Mutating a minibinder against the nucleoid-associated protein RVIR1_04930

The target is the nucleoid-associated protein RVIR1_04930 from Gammaproteobacteria.

Target sequence: MKVDLNNLLKQAQDMQSKMQSAQEELAKIVVTGETGGGLVKIDMDGRHTAKSMWLDPSLLKAILDPILLEETKKIIEELTIGAFNNALQKIEKASRQKLTDLTAQIQTKFTDSAIES

Starting minibinder: SSPLREALKILARGLRNFAGFSNPKDYIDLASAIFDIFADILAEDDDDDDDDDDKKMYRLTKDLLDDLRDAKDDDDFDPEAFKAKLKALEEI

The predicted pose of the binder on its target:
């Protein structure tokens, strides 16, 4: 298999630029993770920084009842974890789609260049 | 050769920057595609001169491919070790 080395270097530089652009795009996305049909919402960016959280006030109605307090606390804890995990899944999906596109590009660009020489 | 080494260094740097940002699961396929292509090219380019840097680069490329192959089969992947090997490749 013969390779055009000058073209190879140019293609590597172009692909590195595409990887950098993809990373910048992913870092800028903001997703909203949700659980309980929207009772807990967490905004997270592509760098995995939580930006904000919202709790539906209905989750707090039982907080003044000493009998229900512990169960209410557990429900809020579980919904919060779920919202974080849901946000992470959305980020992973976006990242996977972008990386799949880059992988196809690297395979097509370098393989086609090597074949046609 | 120098252009081949420089191309791989450029891509290794791009991968290392990406690996510092992304979940390893997300970039394993991209990394595998890059190193599969360059391992084949490095193996074909053995007639010019057996430059010590070319030999180091080939060995490290094969080592990285083994790590990536293990990561696809197992969840036993060490992203810090992977990034350290990318840096070593860039410094050849």
């Amino acid at each position: 298999m013969k390779v055009d080395l000058n073209n190879l270097l140019k293609q590597a530089q172009d692909m590195q630029s595409k990887m950098q652009s993809a990373q910048e795009e992913l870092a800028k996305i903001v997703v909203t993770g949700e659980t309980g049909g929207g009772l807990v919402k967490i905004d997270m960016d592509g760098r995995h920084t939580a930006k904000s959280m919202w709790l539906d006030p209905s989750l707090l109605k039982a907080i003044l009842d000493p009998i229900l307090l512990e169960e209410t606390k557990k429900i809020i804890e579980e919904l919060t974890i779920g919202a974080f995990n849901n946000a992470l899944q959305k980020i992973e999906k976006a990242s996977r789609q972008k990386l799949t596109d880059l992988t196809a590009q690297i395979q097509t660009k370098f393989t086609d260049s090597a074949i046609e020489s | 050769s120098s252009p081949l080494r420089e191309a791989l260094k450029i891509l290794a740097r791009g991968l290392r920057n990406f690996a510092g940002f992304s979940n390893p699961k997300d970039y394993i396929d991209l990394a595998s595609a890059i190193f599969d292509i360059f391992a084949d090219i490095l193996a074909e380019d053995d007639d010019d001169d057996d430059d010590d840097d070319d030999k180091k680069m080939y060995r490290l490329t094969k080592d990285l491919l083994d790590d990536l192959r293990d990561a696809k089969d197992d969840d036993d992947f060490d992203p810090e070790a992977f990034k350290a090997k990318l840096k070593a490749l860039e410094e050849i």

Every structure and binding outcome here comes from computation rather than experiment.

1. The first variant carries L11S and F38L. In the starting binder, our initial incumbent, L11 on helix 1 lies against target A12 and M15, and F38 on helix 2 meets target L8. With these mutations, predicted binding suffers. L38 still reaches target L8, but S11 only grazes A12 and loses M15. Serine is probably too small and polar for this patch, though either mutation could be responsible.

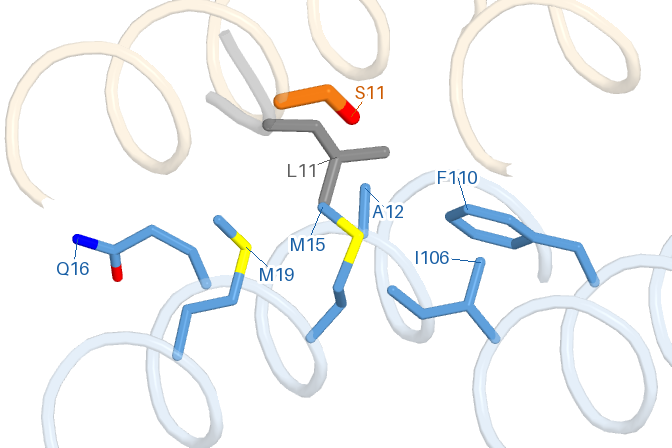
L11S, with the old side chain in gray, the new one in orange, and target A12, M15, Q16, M19, I106 and F110 in blue. Dashes in these pictures mark polar contacts in a single prediction; only those that persist from model to model count as bonds in the text.

2. Next come N23K and K25Y. Binder N23, in the loop after helix 1, brushes target E92, while K25 on helix 2 sits near the like charge of target R96. Modeling suggests that the binder retains its affinity, so neither mutation is kept. Y25 rests against target E92, and K23 finds no lasting partner. Removing the apparent repulsion brings no net benefit in this pairing.

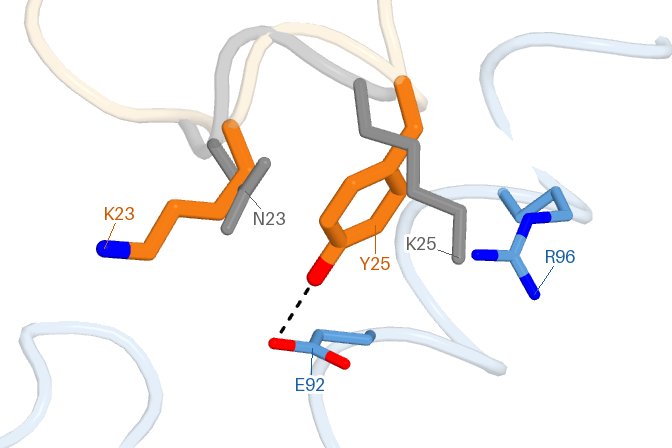
K25Y and N23K beside target E92 and R96.

3. F18V and L30N are made together. F18 on helix 1 nestles among target M19, A22, Q23, L26, L99 and L102. L30 on helix 2 touches target M19, L102 and T103, with a backbone hydrogen bond to T103. This variant is predicted to bind far more loosely, and it cannot be placed reliably on the target. Shrinking one hydrophobic side chain and making the other polar plausibly undoes the center of the interface.

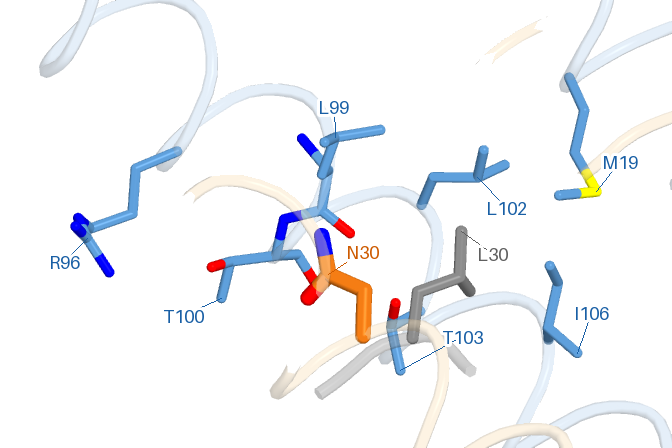
L30N among target M19, R96, L99, T100, L102, T103 and I106.

4. L30Q alone replaces the same leucine, which faces target M19, L102 and T103. Binding is expected to fall sharply relative to the incumbent, and again no credible bound arrangement emerges. A polar mutation here is thus enough even with binder F18 intact, probably because it is costly to bury an amide among largely nonpolar neighbors.

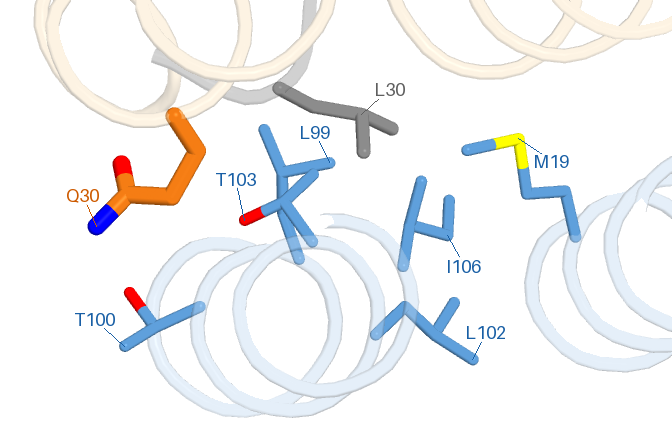
L30Q among target M19, L99, T100, L102, T103 and I106.

5. L30F puts an aromatic ring where the leucine meets target M19, L102 and T103. It makes for a better predicted binder and becomes the incumbent. F30 keeps those neighbors and adds target M15, L99 and I106, suggesting a hydrophobic hollow that leucine only partly fills. The binder's loop also adjusts: F21 leaves target L26 but gains a backbone hydrogen bond to S95, and N23 hydrogen-bonds to target E92.

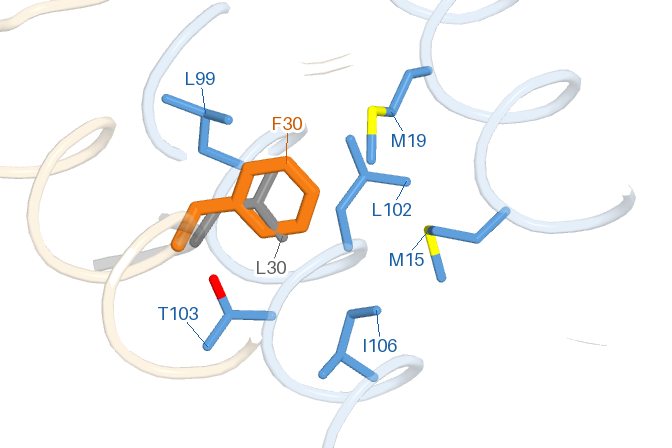
L30F among target M15, M19, L99, L102, T103 and I106.

6. G14F adds a ring on helix 1, where the glycine lightly touches target Q16 and M19. According to the model, it greatly decreases binding, leaving no dependable complex to inspect. My reading is that the helices approach too closely here to admit a large side chain, so what looks like vacant space may be necessary clearance.

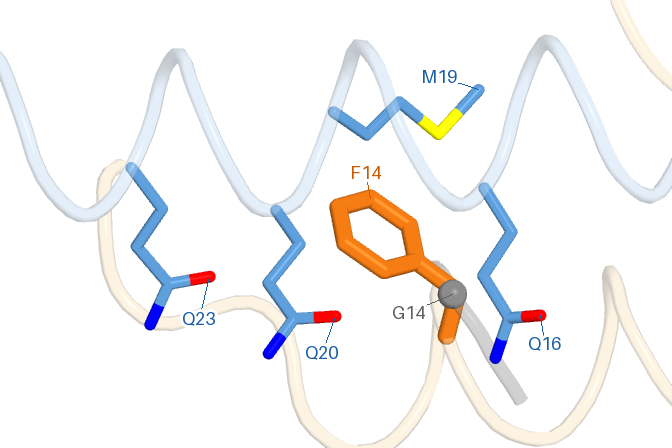
G14F facing target Q16, M19, Q20 and Q23.

7. N23Y replaces the loop asparagine that now leans on target E92 and hydrogen-bonds to it. Predicted binding is unaffected, and the incumbent stands. Y23 has no persistent contact with the target, so the bond seems dispensable, as hydrogen bonds often are when water can substitute for them.

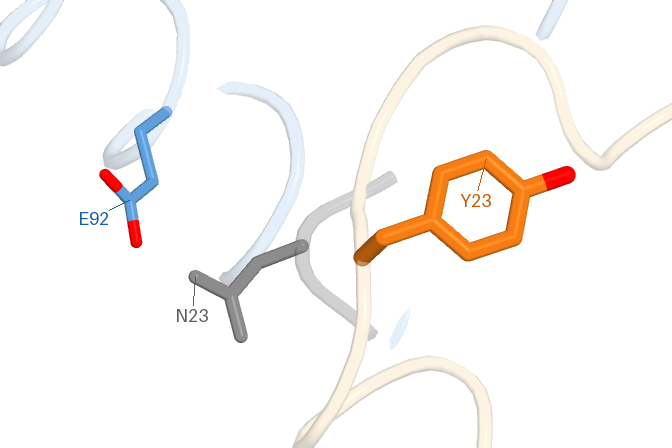
N23Y beside target E92.

8. S22A removes the hydroxyl from a loop residue lying against target L99. Modeling suggests that affinity holds level, and the mutation is not carried forward. The alanine still touches target L99, while neighboring contacts are traded: binder F18, for example, gains target L26 and loses M19. The hydroxyl apparently contributes little.

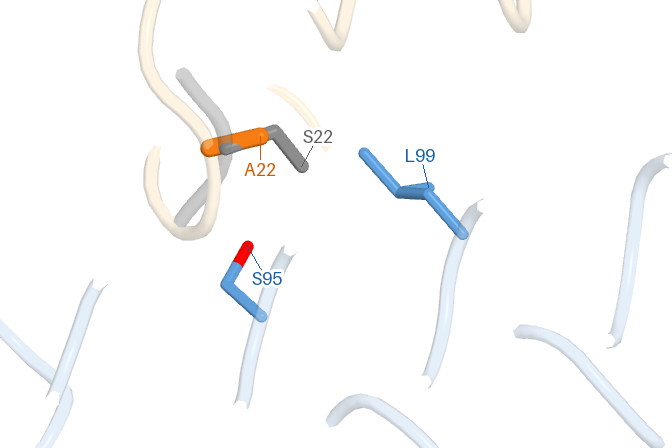
S22A beside target S95 and L99.

9. P3K is paired with D29E. P3, near the start of helix 1, contacts target L5, and D29 on helix 2 skims target T103. This variant is predicted to bind more tightly and takes over as incumbent. K3 retains target L5 and adds packing and a hydrogen bond with N6, whereas E29 remains marginal. Binder E6, L11 and F21 also pick up target L9, F110 and L26, respectively. The contacts point toward the lysine, but the pairing prevents assigning credit.

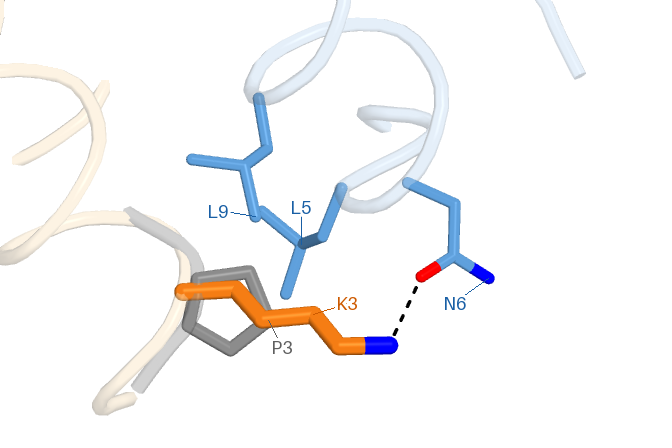
P3K near target L5, N6 and L9.

10. S22G removes the loop side chain that rests on target L99. Binding is expected to increase, making this the new incumbent. G22 itself hardly reaches target S95 and L99, but binder F18 gains target L102, and F21 gains target A22 and S95 while releasing A27. Since alanine brought no benefit, I suspect that glycine's backbone freedom, or its lack of a side chain, lets the nearby rings settle more favorably.

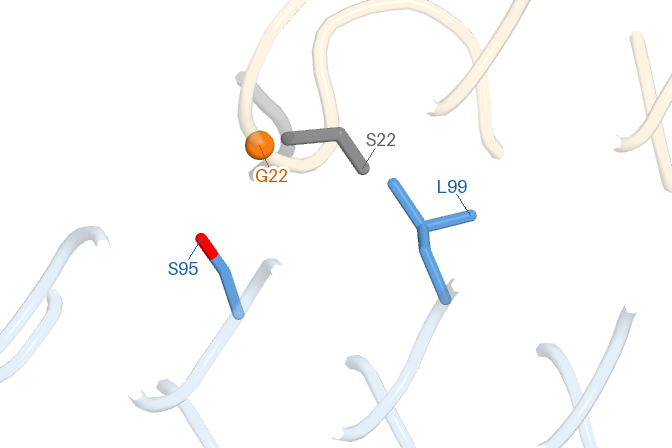
S22G beside target S95 and L99.

11. Y27F takes the hydroxyl off a helix 2 tyrosine that only just reaches target L99. It makes for an essentially unchanged binder in the prediction and is not adopted. F27 is equally peripheral, and a new contact between binder L15 and target M19 brings no evident advantage.

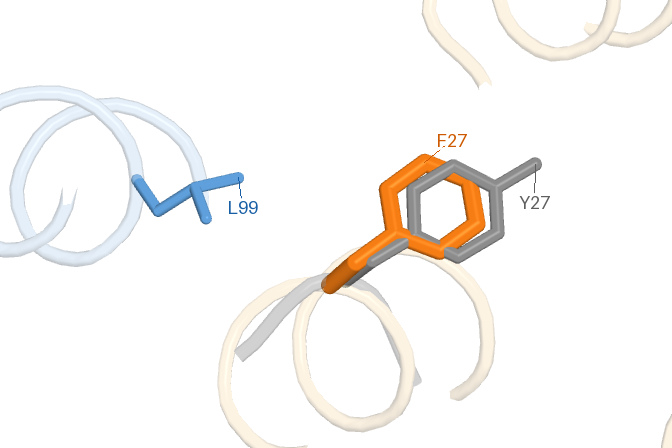
Y27F near target L99.

12. I92V shortens the binder's C-terminal residue, which has no stable contact with the target. According to the model, it leaves binding unaffected, and the incumbent stays. The valine does not engage the target either, as one would expect so far from the interface.

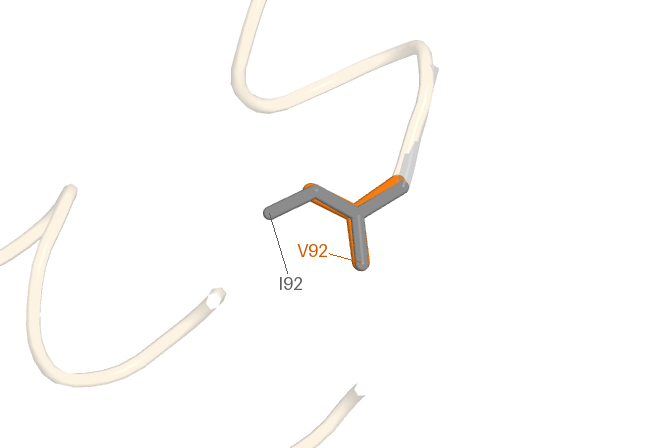
I92V, with no target residue close enough to be drawn.

13. R13P and I41M come together. R13 on helix 1 grazes target Q16, while I41 on helix 2 sits against target V3 and L8. Predicted binding suffers. P13 still grazes Q16, but M41 holds no steady contact, and binder E6 and A7 both lose target L9. Proline within a helix removes a backbone hydrogen bond and may distort it, and flexible methionine may seat less well than isoleucine. This variant cannot separate the two effects.

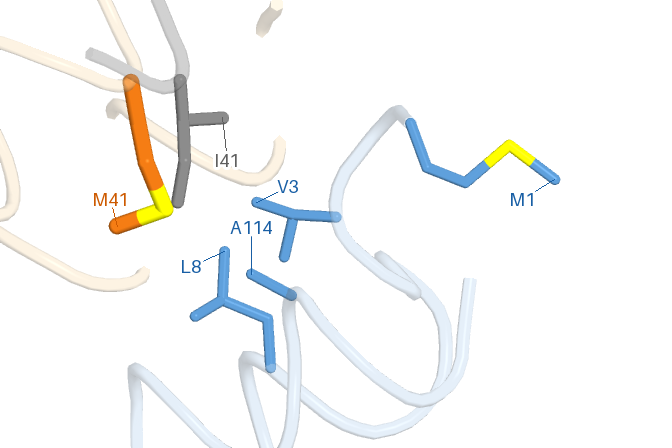
I41M near target M1, V3, L8 and A114.

14. F21Q is combined with F38L. In the loop, F21 spans target A22, Q23, L26, S95, K98 and L99, while F38 on helix 2 now touches target L8 and F110. Modeling suggests that the binder loses affinity. Q21 keeps only target Q23, L38 disengages, and binder F30 loses target I106. Both replacements give up broad nonpolar surface, a likely cause, although their individual shares are unknown.

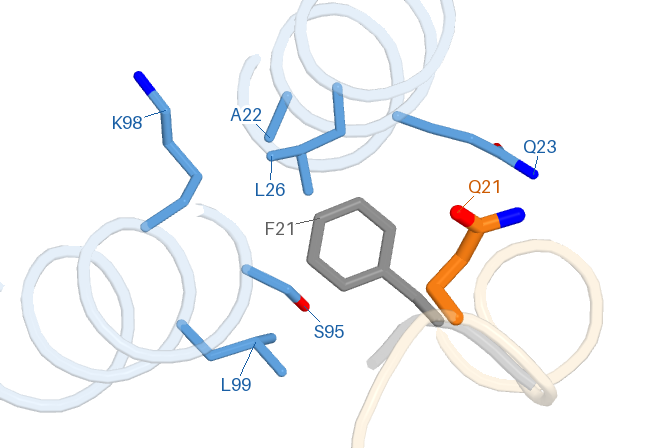
F21Q among target A22, Q23, L26, S95, K98 and L99.

15. K3P restores the original proline, alongside F38I. K3 contacts target L5 and hydrogen-bonds to N6, and F38 lies between target L8 and F110. The variant is predicted to bind more loosely than the incumbent. P3 retains only target L5, binder E6 loses target L9, and I38 has no regular partner. Every variant that replaces F38 has fared worse, which hints that the ring's reach matters, but each also carried another mutation.

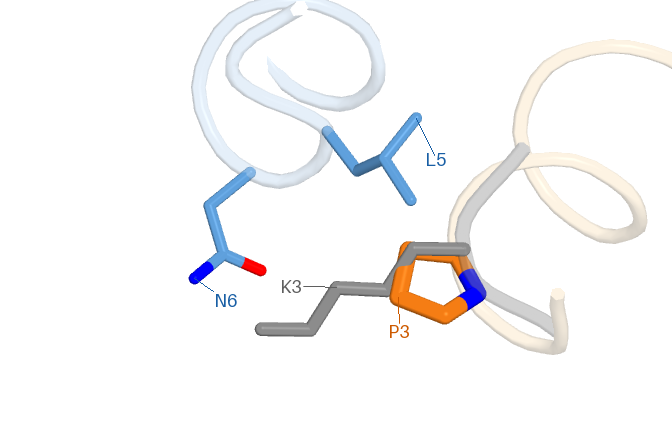
K3P near target L5 and N6.

16. I10G removes a helix 1 side chain that lies across target A12, Q13 and Q16. Binding is expected to decrease relative to the incumbent. G10 makes a backbone hydrogen bond to Q16, but the packing is gone, and binder A7 and L11 lose target L8 and F110, respectively. The lost surface probably matters, and glycine may also loosen the helix.

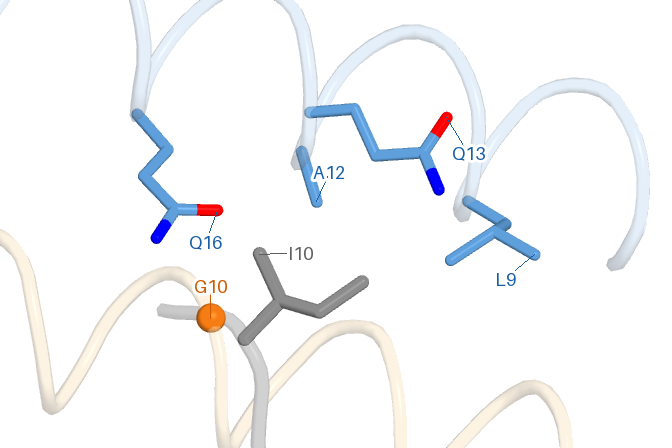
I10G facing target L9, A12, Q13 and Q16.

17. I41W enlarges the helix 2 residue that meets target V3 and L8. It makes for a binder of about the same predicted strength, so the isoleucine stays. W41 keeps those partners and extends to target F110 and A114, while packing is lost between binder K3 and target N6, and between binder A7 and target L9. The gains and losses may simply cancel.

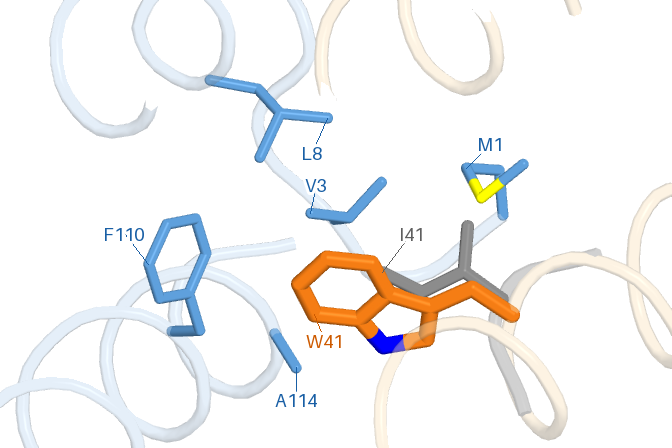
I41W near target M1, V3, L8, F110 and A114.

The best design overall is variant 10, which carries P3K, S22G, D29E and L30F. Its interface is modeled with confidence, and it is predicted to bind far better than the starting design.

Final sequence: SSKLREALKILARGLRNFAGFGNPKDYIEFASAIFDIFADILAEDDDDDDDDDDKKMYRLTKDLLDDLRDAKDDDDFDPEAFKAKLKALEEI

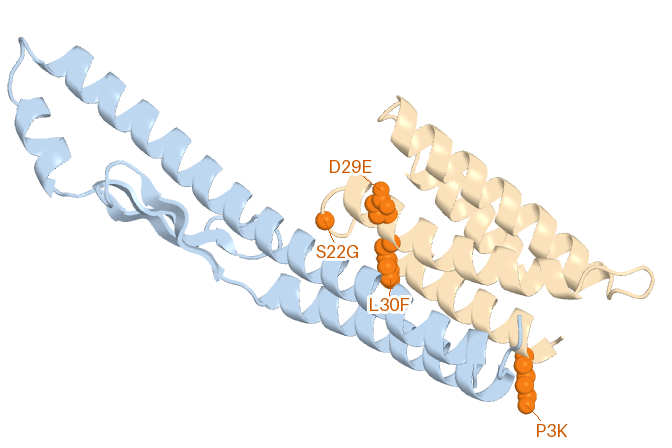
The final complex, with the target in pale blue, the binder in pale orange, and the side chains changed by P3K, S22G, D29E and L30F as orange spheres.

For this target, the predictions favor a broad hydrophobic face that engages its N-terminal and C-terminal helical stretches together. At the center, binder F18, F21 and F30 cover the surface around target M19, A22, L99 and L102. The evidence is cleanest at binder position 30, where phenylalanine beats leucine and glutamine is strongly disfavored. Farther along, binder I10 and L11 supply nonpolar bulk around target A12, I34 and I37 meet target I106, and F38 bridges target L8 and F110. Position 41 accepts isoleucine or tryptophan, with no advantage to the larger residue.

The predictions also favor glycine at binder position 22 and the combination of K3 with E29, whereas the changes tried at 23, 25, 27 and 92 make little difference. They argue against a bulky residue at 14 and against stripping the side chain from 10. Less certainly, because those mutations came in pairs, they discourage proline at 13, methionine at 41, and smaller or more polar replacements for L11, F18, F21 and F38.